The target is deoxyuridine 5'-triphosphate nucleotidohydrolase from Alveolata.

Target sequence: MHLKLQCLNDEARHLYGKHGHYKPGDSGLDLFCVAEEQTIKAGETAFIKLGLKASAWNSEGKNVSFLLFPRSSISKTPLRLANSVGLIDAGYRGELMAAVDNIKTVDHTVKRGDRLVQAVSFSGEPLTFEIDAEPKEAN

Starting minibinder sequence: SERERRRAREFLDAADPILERLAETGEPAIRAQLRFVREARRTGDVDAVLSLSQFIPADPDGTPPLSSPAAFERALRRALATGDLLYSQGASH

Folding the sequences together gives this model.
């Protein structure tokens, strides 16, 4: 599955432009927290901006849905995905976000560059991606 | 377009008092949506309307929850009443 990524700010362009955590043949593409700092208080829900718009394309060149999966490292935090797994429909054109619940009794701070979620195909097939150099006005 | 941006801004402005009233229930998801809308209004990020659709449960009758402020309130009140106030990262079309 091929992802076309549009970075929405300079922080995202920096993080995704040099994506040091992707290897060819990976089934998941790690996505970054882009806010400098964001504190999620105990018992609260938050939306974590990932600084991207994305579209997914199959081997036949068709626009397809994809998933936002938690990374295994999220288990070391008090955060859990509020929807367990995110479905990104093929027609979704908003910013990708992770919805998280803080299910424990301590506040947790996410920082820019933290990786809570990954993009995955429904089949788990290898991913490729490209960063779109197009203007931001396309919405 | 300029019309789409104006509609999105008007929607965000209408969504704020709806979310404020519903946040009195104490639901963390409603508080999160209220904070998200308020940040978008403060920064002028009208594109945030699209991102709201990521997390709003679909109406059983297929009415898009972002089609109007009234549809938005109905979708949220139904989700609160049924306990289905869950995050759908569902399609916007």
């Amino acid at each position: 599955m091929h992802l076309k990524l549009q970075c929405l700010n300079d922080e995202a362009r920096h993080l995704y432009g040099k994506h040091g955590h992707y290897k060819p043949g990976d089934s998941g593409l790690d996505l970054f927290c882009v806010a400098e700092e964001q504190t999620i208080k105990a018992g609260e829900t938050a939306f974590i901006k990932l600084g991207l718009k994305a579209s997914a394309w199959n081997s036949e060149g068709k626009n397809v849905s994809f998933l936002l999966f938690p990374r295994s490292s999220i288990s070391k935090t008090p955060l859990r995905l509020a929807n367990s797994v995110g479905l990104i429909d093929a027609g979704y054109r908003g910013e990708l976000m992770a919805a998280v619940d803080n299910i424990k009794t301590v506040d947790h701070t996410v920082k820019r560059g933290d990786r809570l979620v990954q993009a995955v195909s429904f089949s788990g097939e290898p991913l490729t991606f490209e960063i779109d150099a197009e203007p931001k006005e396309a919405n | 377009s300029e019309r789409e941006r104006r509609r999105a801004r008007e929607f965000l402005d209408a969504a704020d008092p709806i979310l404020e009233r519903l946040a009195e229930t104490g639901e963390p998801a409603i508080r999160a949506q209220l904070r998200f809308v308020r940040e978008a209004r403060r920064t002028g990020d009208v594109d945030a309307v699209l991102s709201l659709s990521q997390f709003i449960p679909a109406d059983p009758d297929g009415t898009p929850p972002l089609s109007s402020p009234a549809a938005f309130e109905r979708a949220l009140r139904r989700a609160l009443a049924t306990g289905d106030l869950l995050y759908s990262q569902g399609a916007s079309h």

Every structure and every verdict on binding here is a computed prediction, not a measurement.

Trial 1 gives the binder serine in place of Phe36, tryptophan in place of Leu50 and arginine in place of Ser92. Phe36 rests against target Phe47 and Met97, Leu50 meets target Gly94, and Ser92 grazes target Gly91 and Tyr92. If these changes are introduced, the predicted verdict for binding is impairment, so the starting design remains the incumbent, the best so far. Ser36 loses target Met97, Trp50 adds target Arg93, and Arg92 makes only glancing contacts. Removing an aromatic ring from a hydrophobic patch is a plausible cost, though the three effects cannot be separated.

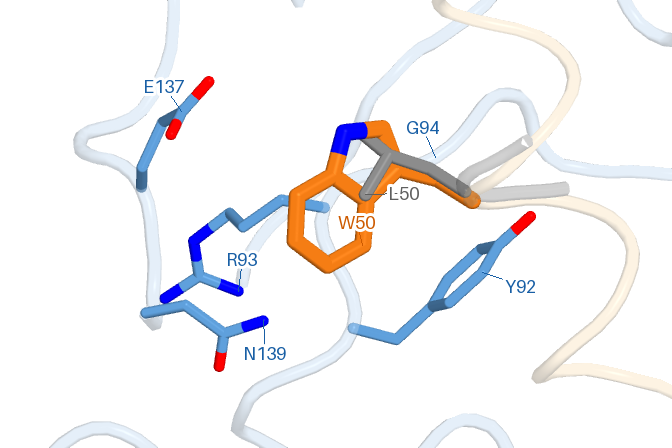
Tryptophan in place of Leu50, with the old side chain gray, the new one orange, and nearby target residues, including Arg93 and Gly94, blue. Dashes in these pictures mark polar contacts in a single prediction; the text follows the consensus of the predictions, so the two can differ.

Trial 2 puts methionine in place of Gln33, which lies in the binder's second helix against target Phe47. Note on this change: predicted binding goes up, and the variant becomes the incumbent. Met33 keeps the same partner, while binder Gln54 gains packing against target Ile88 and Met97, and binder Arg31 loses its salt bridge to target Glu44. A flexible, nonpolar side chain probably suits the phenyl ring better than a polar amide does.

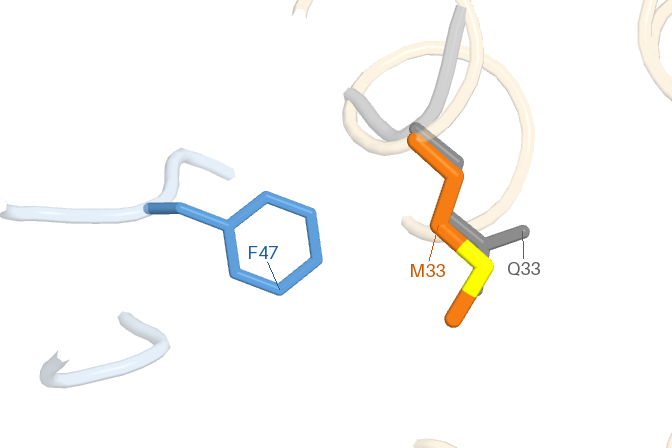
Methionine in place of Gln33, beside target Phe47.

Trial 3 puts glutamine in place of Met33 and valine in place of Tyr87. Met33 sits against target Phe47, and Tyr87, in a binder loop, brushes target Ala82, Asn83 and Ser84. The double mutant is expected to bind less avidly than the incumbent and is set aside. Gln33 still meets target Phe47, while Val87 has no lasting contact. Given trial 2, the return to a polar residue at position 33 likely explains at least part of the loss.

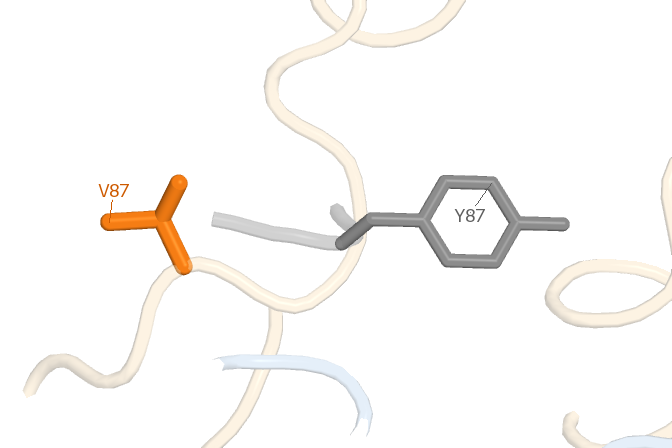
Valine in place of Tyr87, with the old binder laid onto the new pose and no target residue near enough to draw.

Trial 4 puts histidine in place of Tyr87, again changing the ring that skims target Ala82 through Ser84. This change, compared with the incumbent, is predicted to roughly preserve affinity, and it is not kept. His87 lightly touches target Ala82 and Asn83. Such a loose contact probably does little to distinguish one polar ring from another.

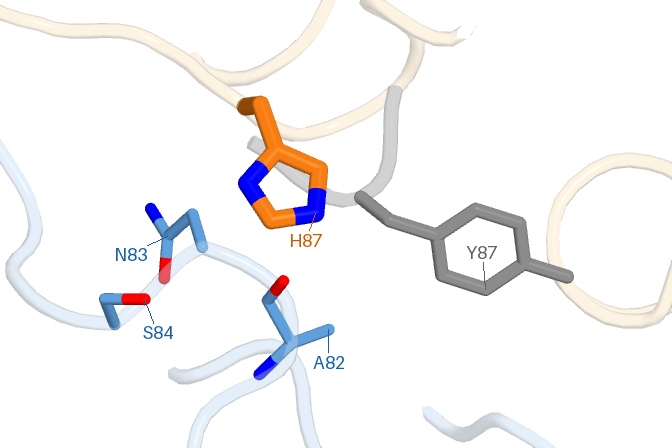
Histidine in place of Tyr87 near target Ala82, Asn83 and Ser84, with the old binder laid onto the new pose.

Trial 5 puts leucine in place of Pro28, a second-helix residue that just reaches target Gly43 and Thr45. If leucine is introduced, the computed verdict for binding is essentially no change, and the incumbent stands. Leu28 makes the same faint contacts, which suggests that the larger side chain finds nothing more to pack against.

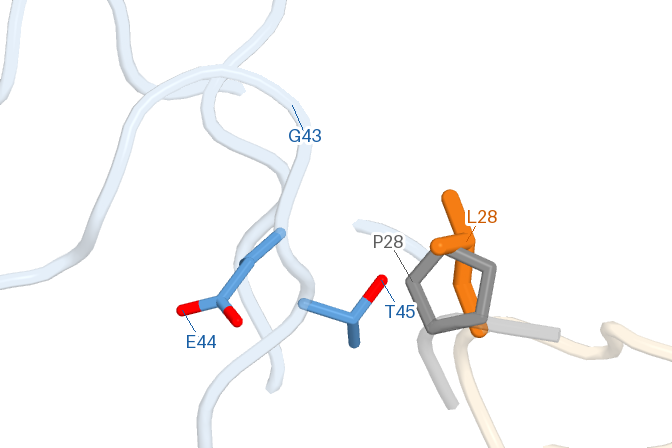
Leucine in place of Pro28, near target Gly43, Glu44 and Thr45.

Trial 6 combines glutamate in place of Asp16 with glycine in place of Ala32. Asp16 has no stable partner on the target, whereas Ala32 presses against target Thr45 and Phe47. Note on this pair: modelled binding goes up, and both changes are carried forward. Glu16 stays clear of the target, and Gly32 only grazes its neighbours there. Elsewhere, binder Phe36 gains contact with target Lys49, and binder Leu50 with target Gly94. Glycine usually destabilizes a helix, but losing a methyl group may let this one settle better on the target. Neither change is tested alone.

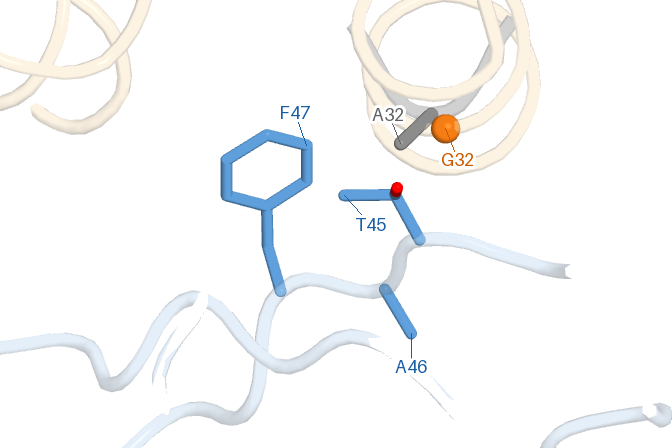
Glycine in place of Ala32, beside target Thr45, Ala46 and Phe47.

Trial 7 puts alanine in place of Gly90, a binder loop residue in faint contact with target Leu87 and Asp89. The mutant is expected to bind about as well as the incumbent does, so glycine stays. Ala90 touches the same residues just as lightly, and its methyl group seems neither to fill a pocket nor to get in the way.

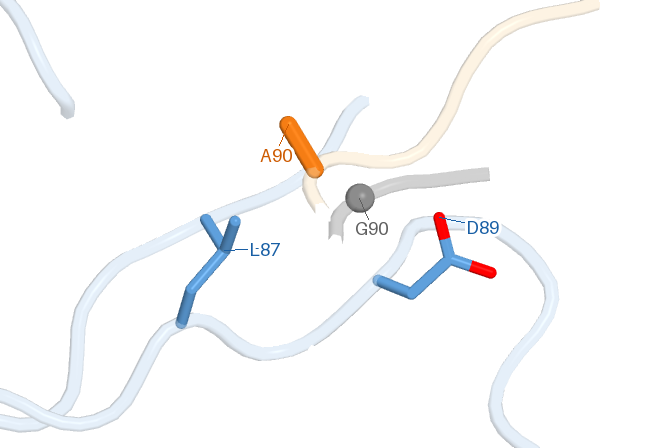
Alanine in place of Gly90, near target Leu87 and Asp89.

Trial 8 alters the binder's third helix, with methionine in place of Leu50 and tryptophan in place of Phe55. Leu50 covers target Gly94, and Phe55 nestles among target Phe47, Met97 and Ala99. The pair, compared with the incumbent, is predicted to reduce affinity sharply and is dropped. Met50 keeps its contact, but Trp55 loses target Met97, and binder Gln54 loses its hydrogen bond to that residue's backbone. The larger indole may fit poorly where a phenyl ring sat, although Met50 could share the blame.

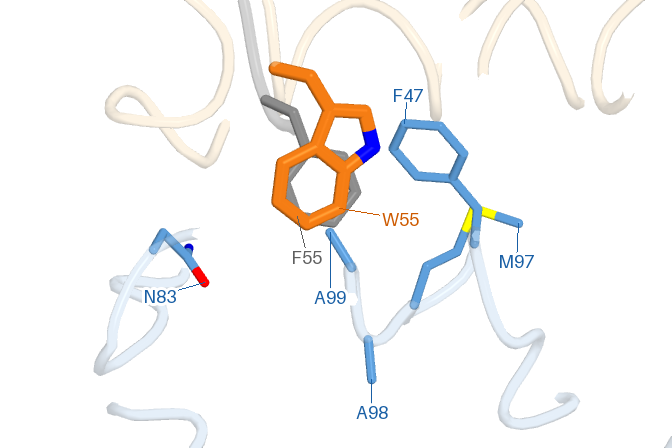
Tryptophan in place of Phe55, among target residues including Phe47, Met97 and Ala99.

Trial 9 brings tyrosine in place of Phe36, alanine in place of Ser51 and valine in place of Tyr87. Phe36 touches target Phe47, Lys49 and Met97. Ser51 meets target Met97 and makes a backbone hydrogen bond to target Tyr92, while Tyr87 leans on target Asn83. If all three are introduced, the predicted verdict is little or no change in binding, and none is kept. Tyr36 retains its partners, Ala51 keeps the packing without the hydrogen bond, and Val87 disengages. Unless opposing effects cancel, another aromatic ring serves at position 36 and the lost contacts matter little.

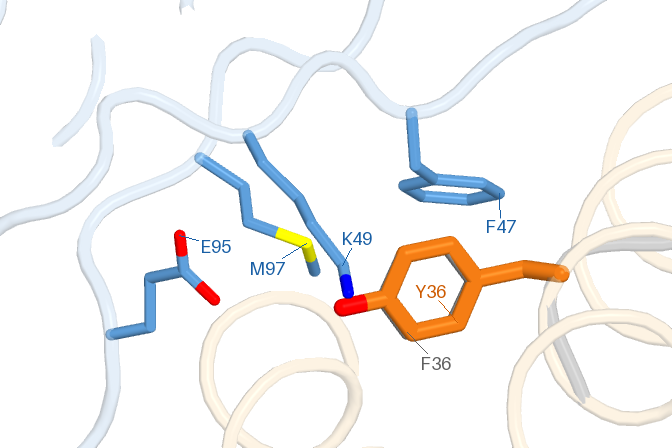
Tyrosine in place of Phe36, beside target Phe47, Lys49, Glu95 and Met97.

Trial 10 puts tyrosine in place of Glu4, glutamate in place of Asp45 and serine in place of Leu50. Glu4 brushes the end of the target chain, Asp45 pairs with target Lys49 near the like-charged target Glu95, and Leu50 rests on target Gly94. Note on this trio: predicted binding goes down, and the incumbent holds. Tyr4 finds no steady partner, Glu45 keeps the salt bridge, and Ser50 only skims target Tyr92 and Gly94. The lost leucine packing is a likely contributor, though it is not isolated.

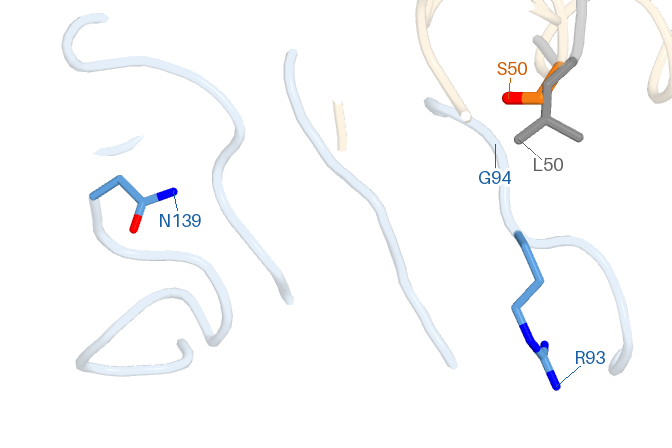
Serine in place of Leu50, near target Arg93, Gly94 and Asn139.

Trial 11 has alanine in place of Gly32, leucine in place of Phe36 and glycine in place of Ser53. Gly32 grazes target Thr45 and Phe47, Phe36 spans target Phe47, Lys49 and Met97, and Ser53 just reaches target Tyr92. The triple mutant is expected to bind less avidly than the incumbent and is discarded. Ala32 packs more closely, Leu36 misses target Lys49, and Gly53 loses touch. The restored methyl, the missing ring and a more flexible third helix could each contribute.

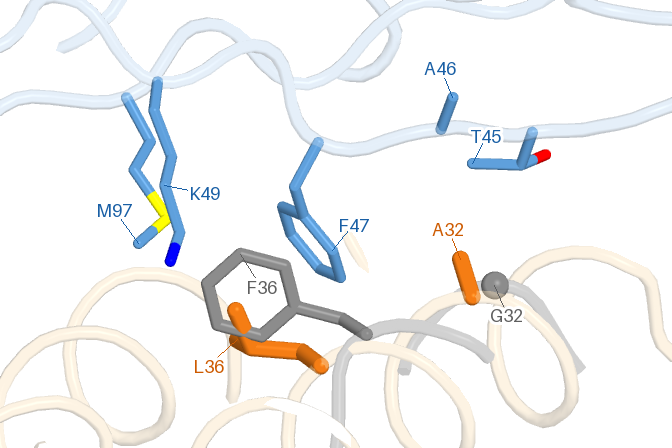
Leucine in place of Phe36 and alanine in place of Gly32, with target residues including Thr45, Phe47, Lys49 and Met97.

Trial 12 puts serine in place of Thr25, serine in place of Asp84 and alanine in place of Gly90. Thr25 and Asp84 have no lasting target contact, and Gly90 brushes target Leu87 and Asp89. This set, compared with the incumbent, is predicted to enhance affinity, and all three changes are carried forward. Neither serine engages the target, and Ala90 only grazes target Asp89, so the contacts do not explain the gain. Since Ala90 alone is neutral in trial 7, one or both serines, or the combination, probably matter.

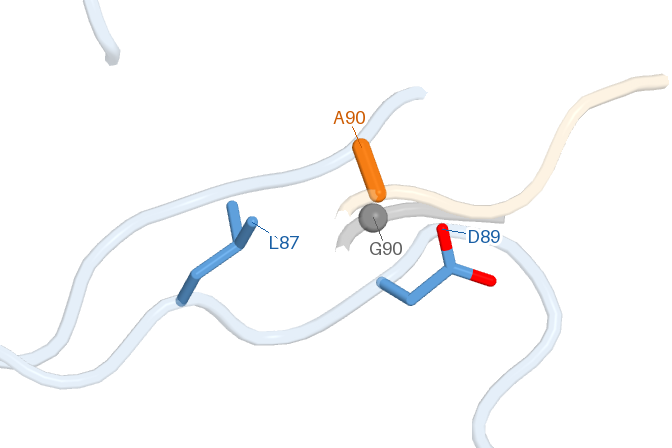
Alanine in place of Gly90, shown with target Leu87 and Asp89.

Trial 13 pairs leucine in place of Phe36 with tryptophan in place of Ser88. Phe36 lies across target Phe47, Lys49 and Met97, while Ser88 has no stable target contact. If both are introduced, the computed verdict for binding is severe impairment, and the incumbent stays. Leu36 keeps only target Met97, and Trp88 picks up target Leu87. Binder Leu52 also comes away from target Phe47. As in trials 1 and 11, the loss accompanies a nonaromatic residue at position 36, which suggests that the broad ring matters.

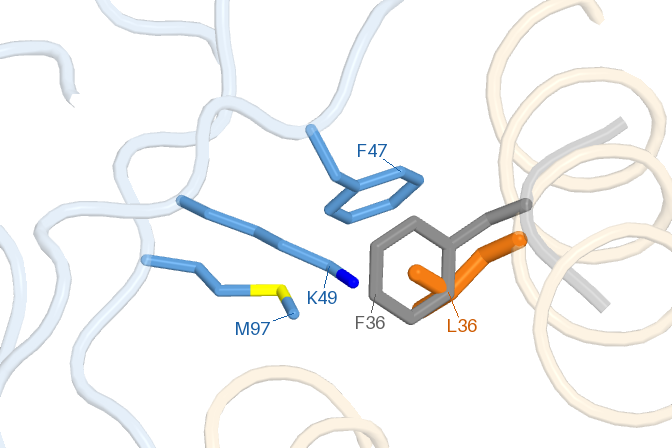
Leucine in place of Phe36, beside target Phe47, Lys49 and Met97.

Trial 14 puts alanine in place of Arg35, which lies along target Glu44, forms a salt bridge with it and hydrogen-bonds to the backbone of target Thr45. Note on this change: modelled binding goes down, so arginine stays. Ala35 makes none of those contacts, and binder Phe36, Leu50 and Ser51 also lose interactions. The long, positively charged side chain probably anchors the helix to this acidic spot.

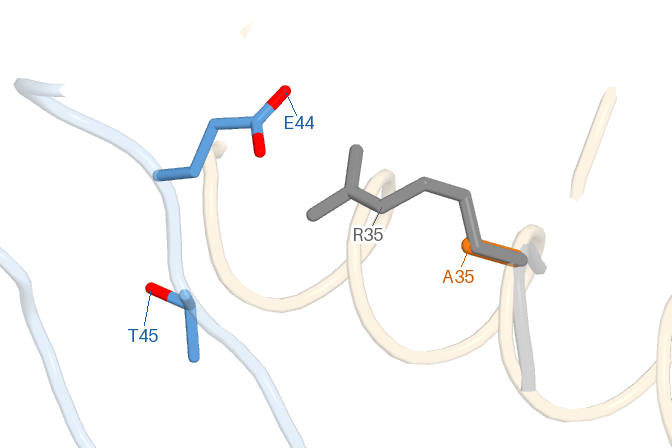
Alanine in place of Arg35, near target Glu44 and Thr45.

Trial 15 puts leucine in place of Met33, the binder residue lying against target Phe47. The mutant is predicted to bind less avidly than the incumbent and is not kept. Leu33 still meets that ring, but binder Leu52 loses it, binder Phe36 loses target Lys49, and binder Ser51 loses its hydrogen bond to target Tyr92. Hydrophobicity alone seems insufficient: unbranched methionine may fit where branched leucine shifts its neighbours.

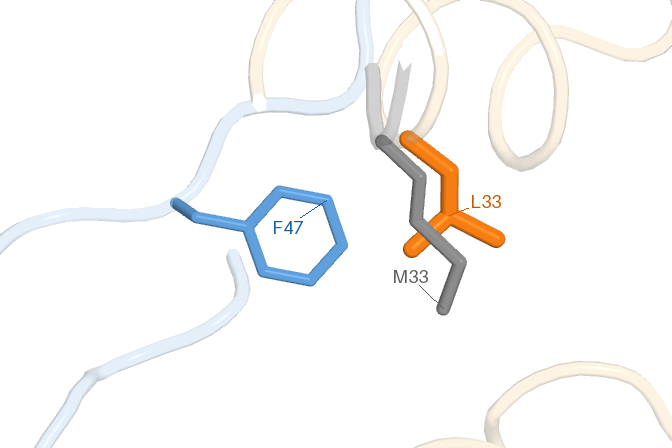
Leucine in place of Met33, beside target Phe47.

Trial 16 combines leucine in place of Ala29 with leucine in place of Met33. Ala29 lightly touches target Thr45 and Phe47, and Met33 rests on the latter. The pair, compared with the incumbent, is predicted to reduce affinity greatly and is rejected. Both leucines keep the old contacts, and the losses of trial 15 recur. The steeper drop suggests that bulk at position 29 adds crowding, though its own contacts do not show this.

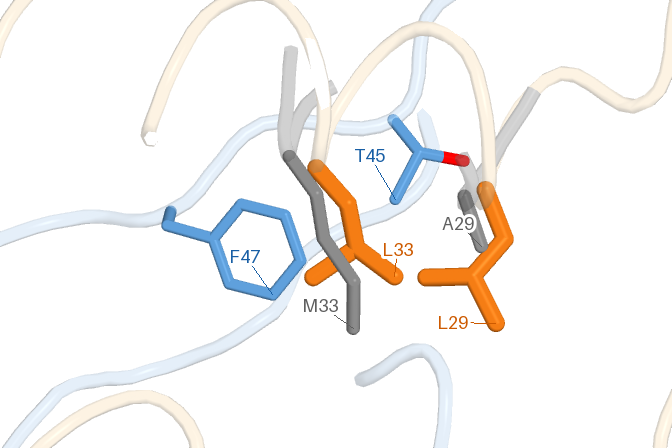
Leucine in place of both Ala29 and Met33, near target Thr45 and Phe47.

Trial 17 puts alanine in place of Gly32, glutamine in place of Met33 and phenylalanine in place of Leu50. Gly32 skims target Thr45 and Phe47, Met33 meets target Phe47, and Leu50 covers target Gly94. If these are introduced, the predicted verdict for binding is severe impairment, and the incumbent remains. Ala32 and Gln33 both pack against target Phe47, Phe50 moves to target Arg93, and binder Asp45 loses its salt bridge to target Lys49. Undoing changes from two earlier gains probably contributes, and salt bridges gained elsewhere do not compensate.

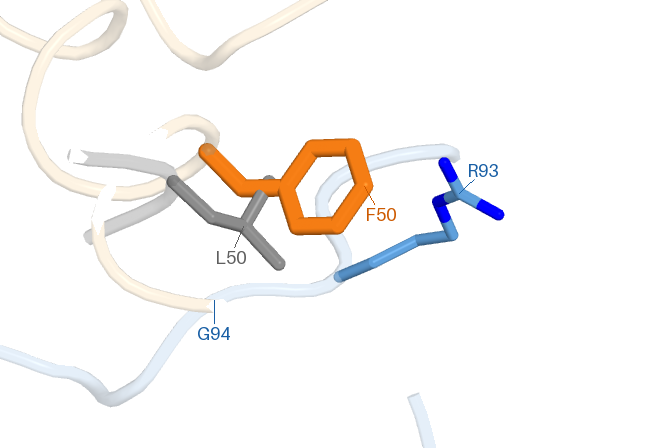
Phenylalanine in place of Leu50, near target Arg93 and Gly94.

Trial 18 puts glutamine in place of Phe55, whose ring sits among target Phe47, Met97 and Ala99. Note on this change: predicted binding goes down steeply, and phenylalanine stays. Gln55 reaches only target Phe47, and binder Phe36, Ser51 and Leu52 lose existing contacts, though some new polar ones form. Together with trial 8, this suggests that the site needs a hydrophobic side chain of about phenylalanine's size.

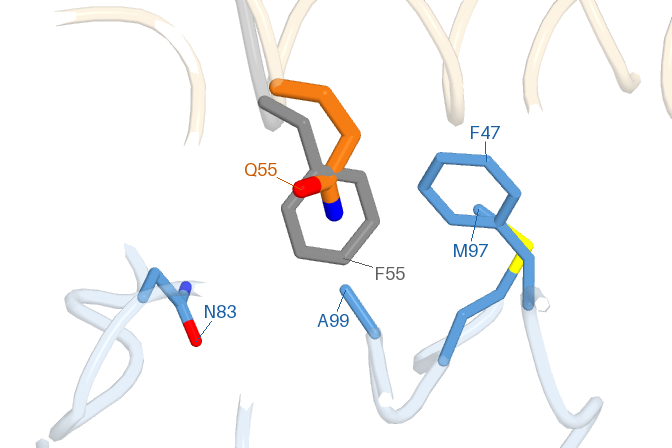
Glutamine in place of Phe55, among target Phe47, Asn83, Met97 and Ala99.

The best design overall comes from trial 12 and carries Glu16, Ser25, Gly32, Met33, Ser84 and Ala90. It is predicted to bind far better than the starting design, and its interface is modelled with confidence.

Final sequence: SERERRRAREFLDAAEPILERLAESGEPAIRGMLRFVREARRTGDVDAVLSLSQFIPADPDGTPPLSSPAAFERALRRALATGSLLYSQAASH

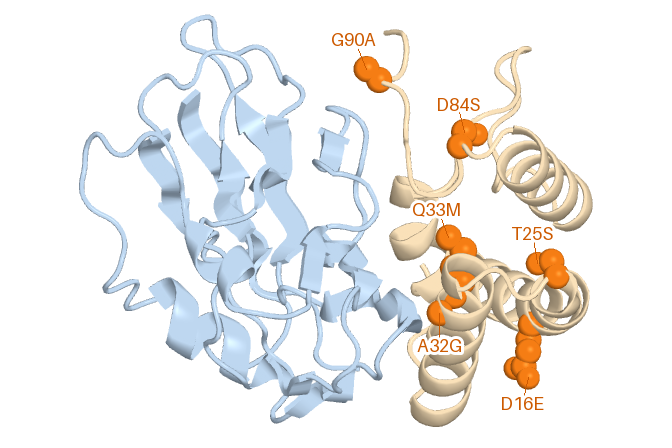
The whole final complex, with the target pale blue, the binder pale orange and side chains that differ from the start as orange spheres.

The predictions favor a binder that covers the hydrophobic strand surface of target Phe47, Met97 and Ala99 with closely fitted side chains. Single changes give the clearest evidence: the binder does better with phenylalanine than glutamine at 55, with methionine than glutamine or leucine at 33, and with arginine than alanine at 35, opposite target Glu44.

Combined changes more tentatively favor phenylalanine or tyrosine at binder position 36, glycine at 32, a small residue at 29, and leucine at 50 over target Gly94. Binder Asp45 adds a salt bridge to target Lys49, and binder Ser51, Leu52, Gln54, Leu86, Tyr87 and Ala91 complete the modelled interface. Binder positions 28, 87 and 90 tolerate the single changes tried.

The predictions disfavor polar side chains at binder positions 33 and 55 and, less certainly, losing the ring at 36 or adding bulk at 29, 50 or 55. They also caution against trading this packing for a new contact: the salt bridge from binder Asp47 to target Lys53 appears repeatedly in variants predicted to bind worse.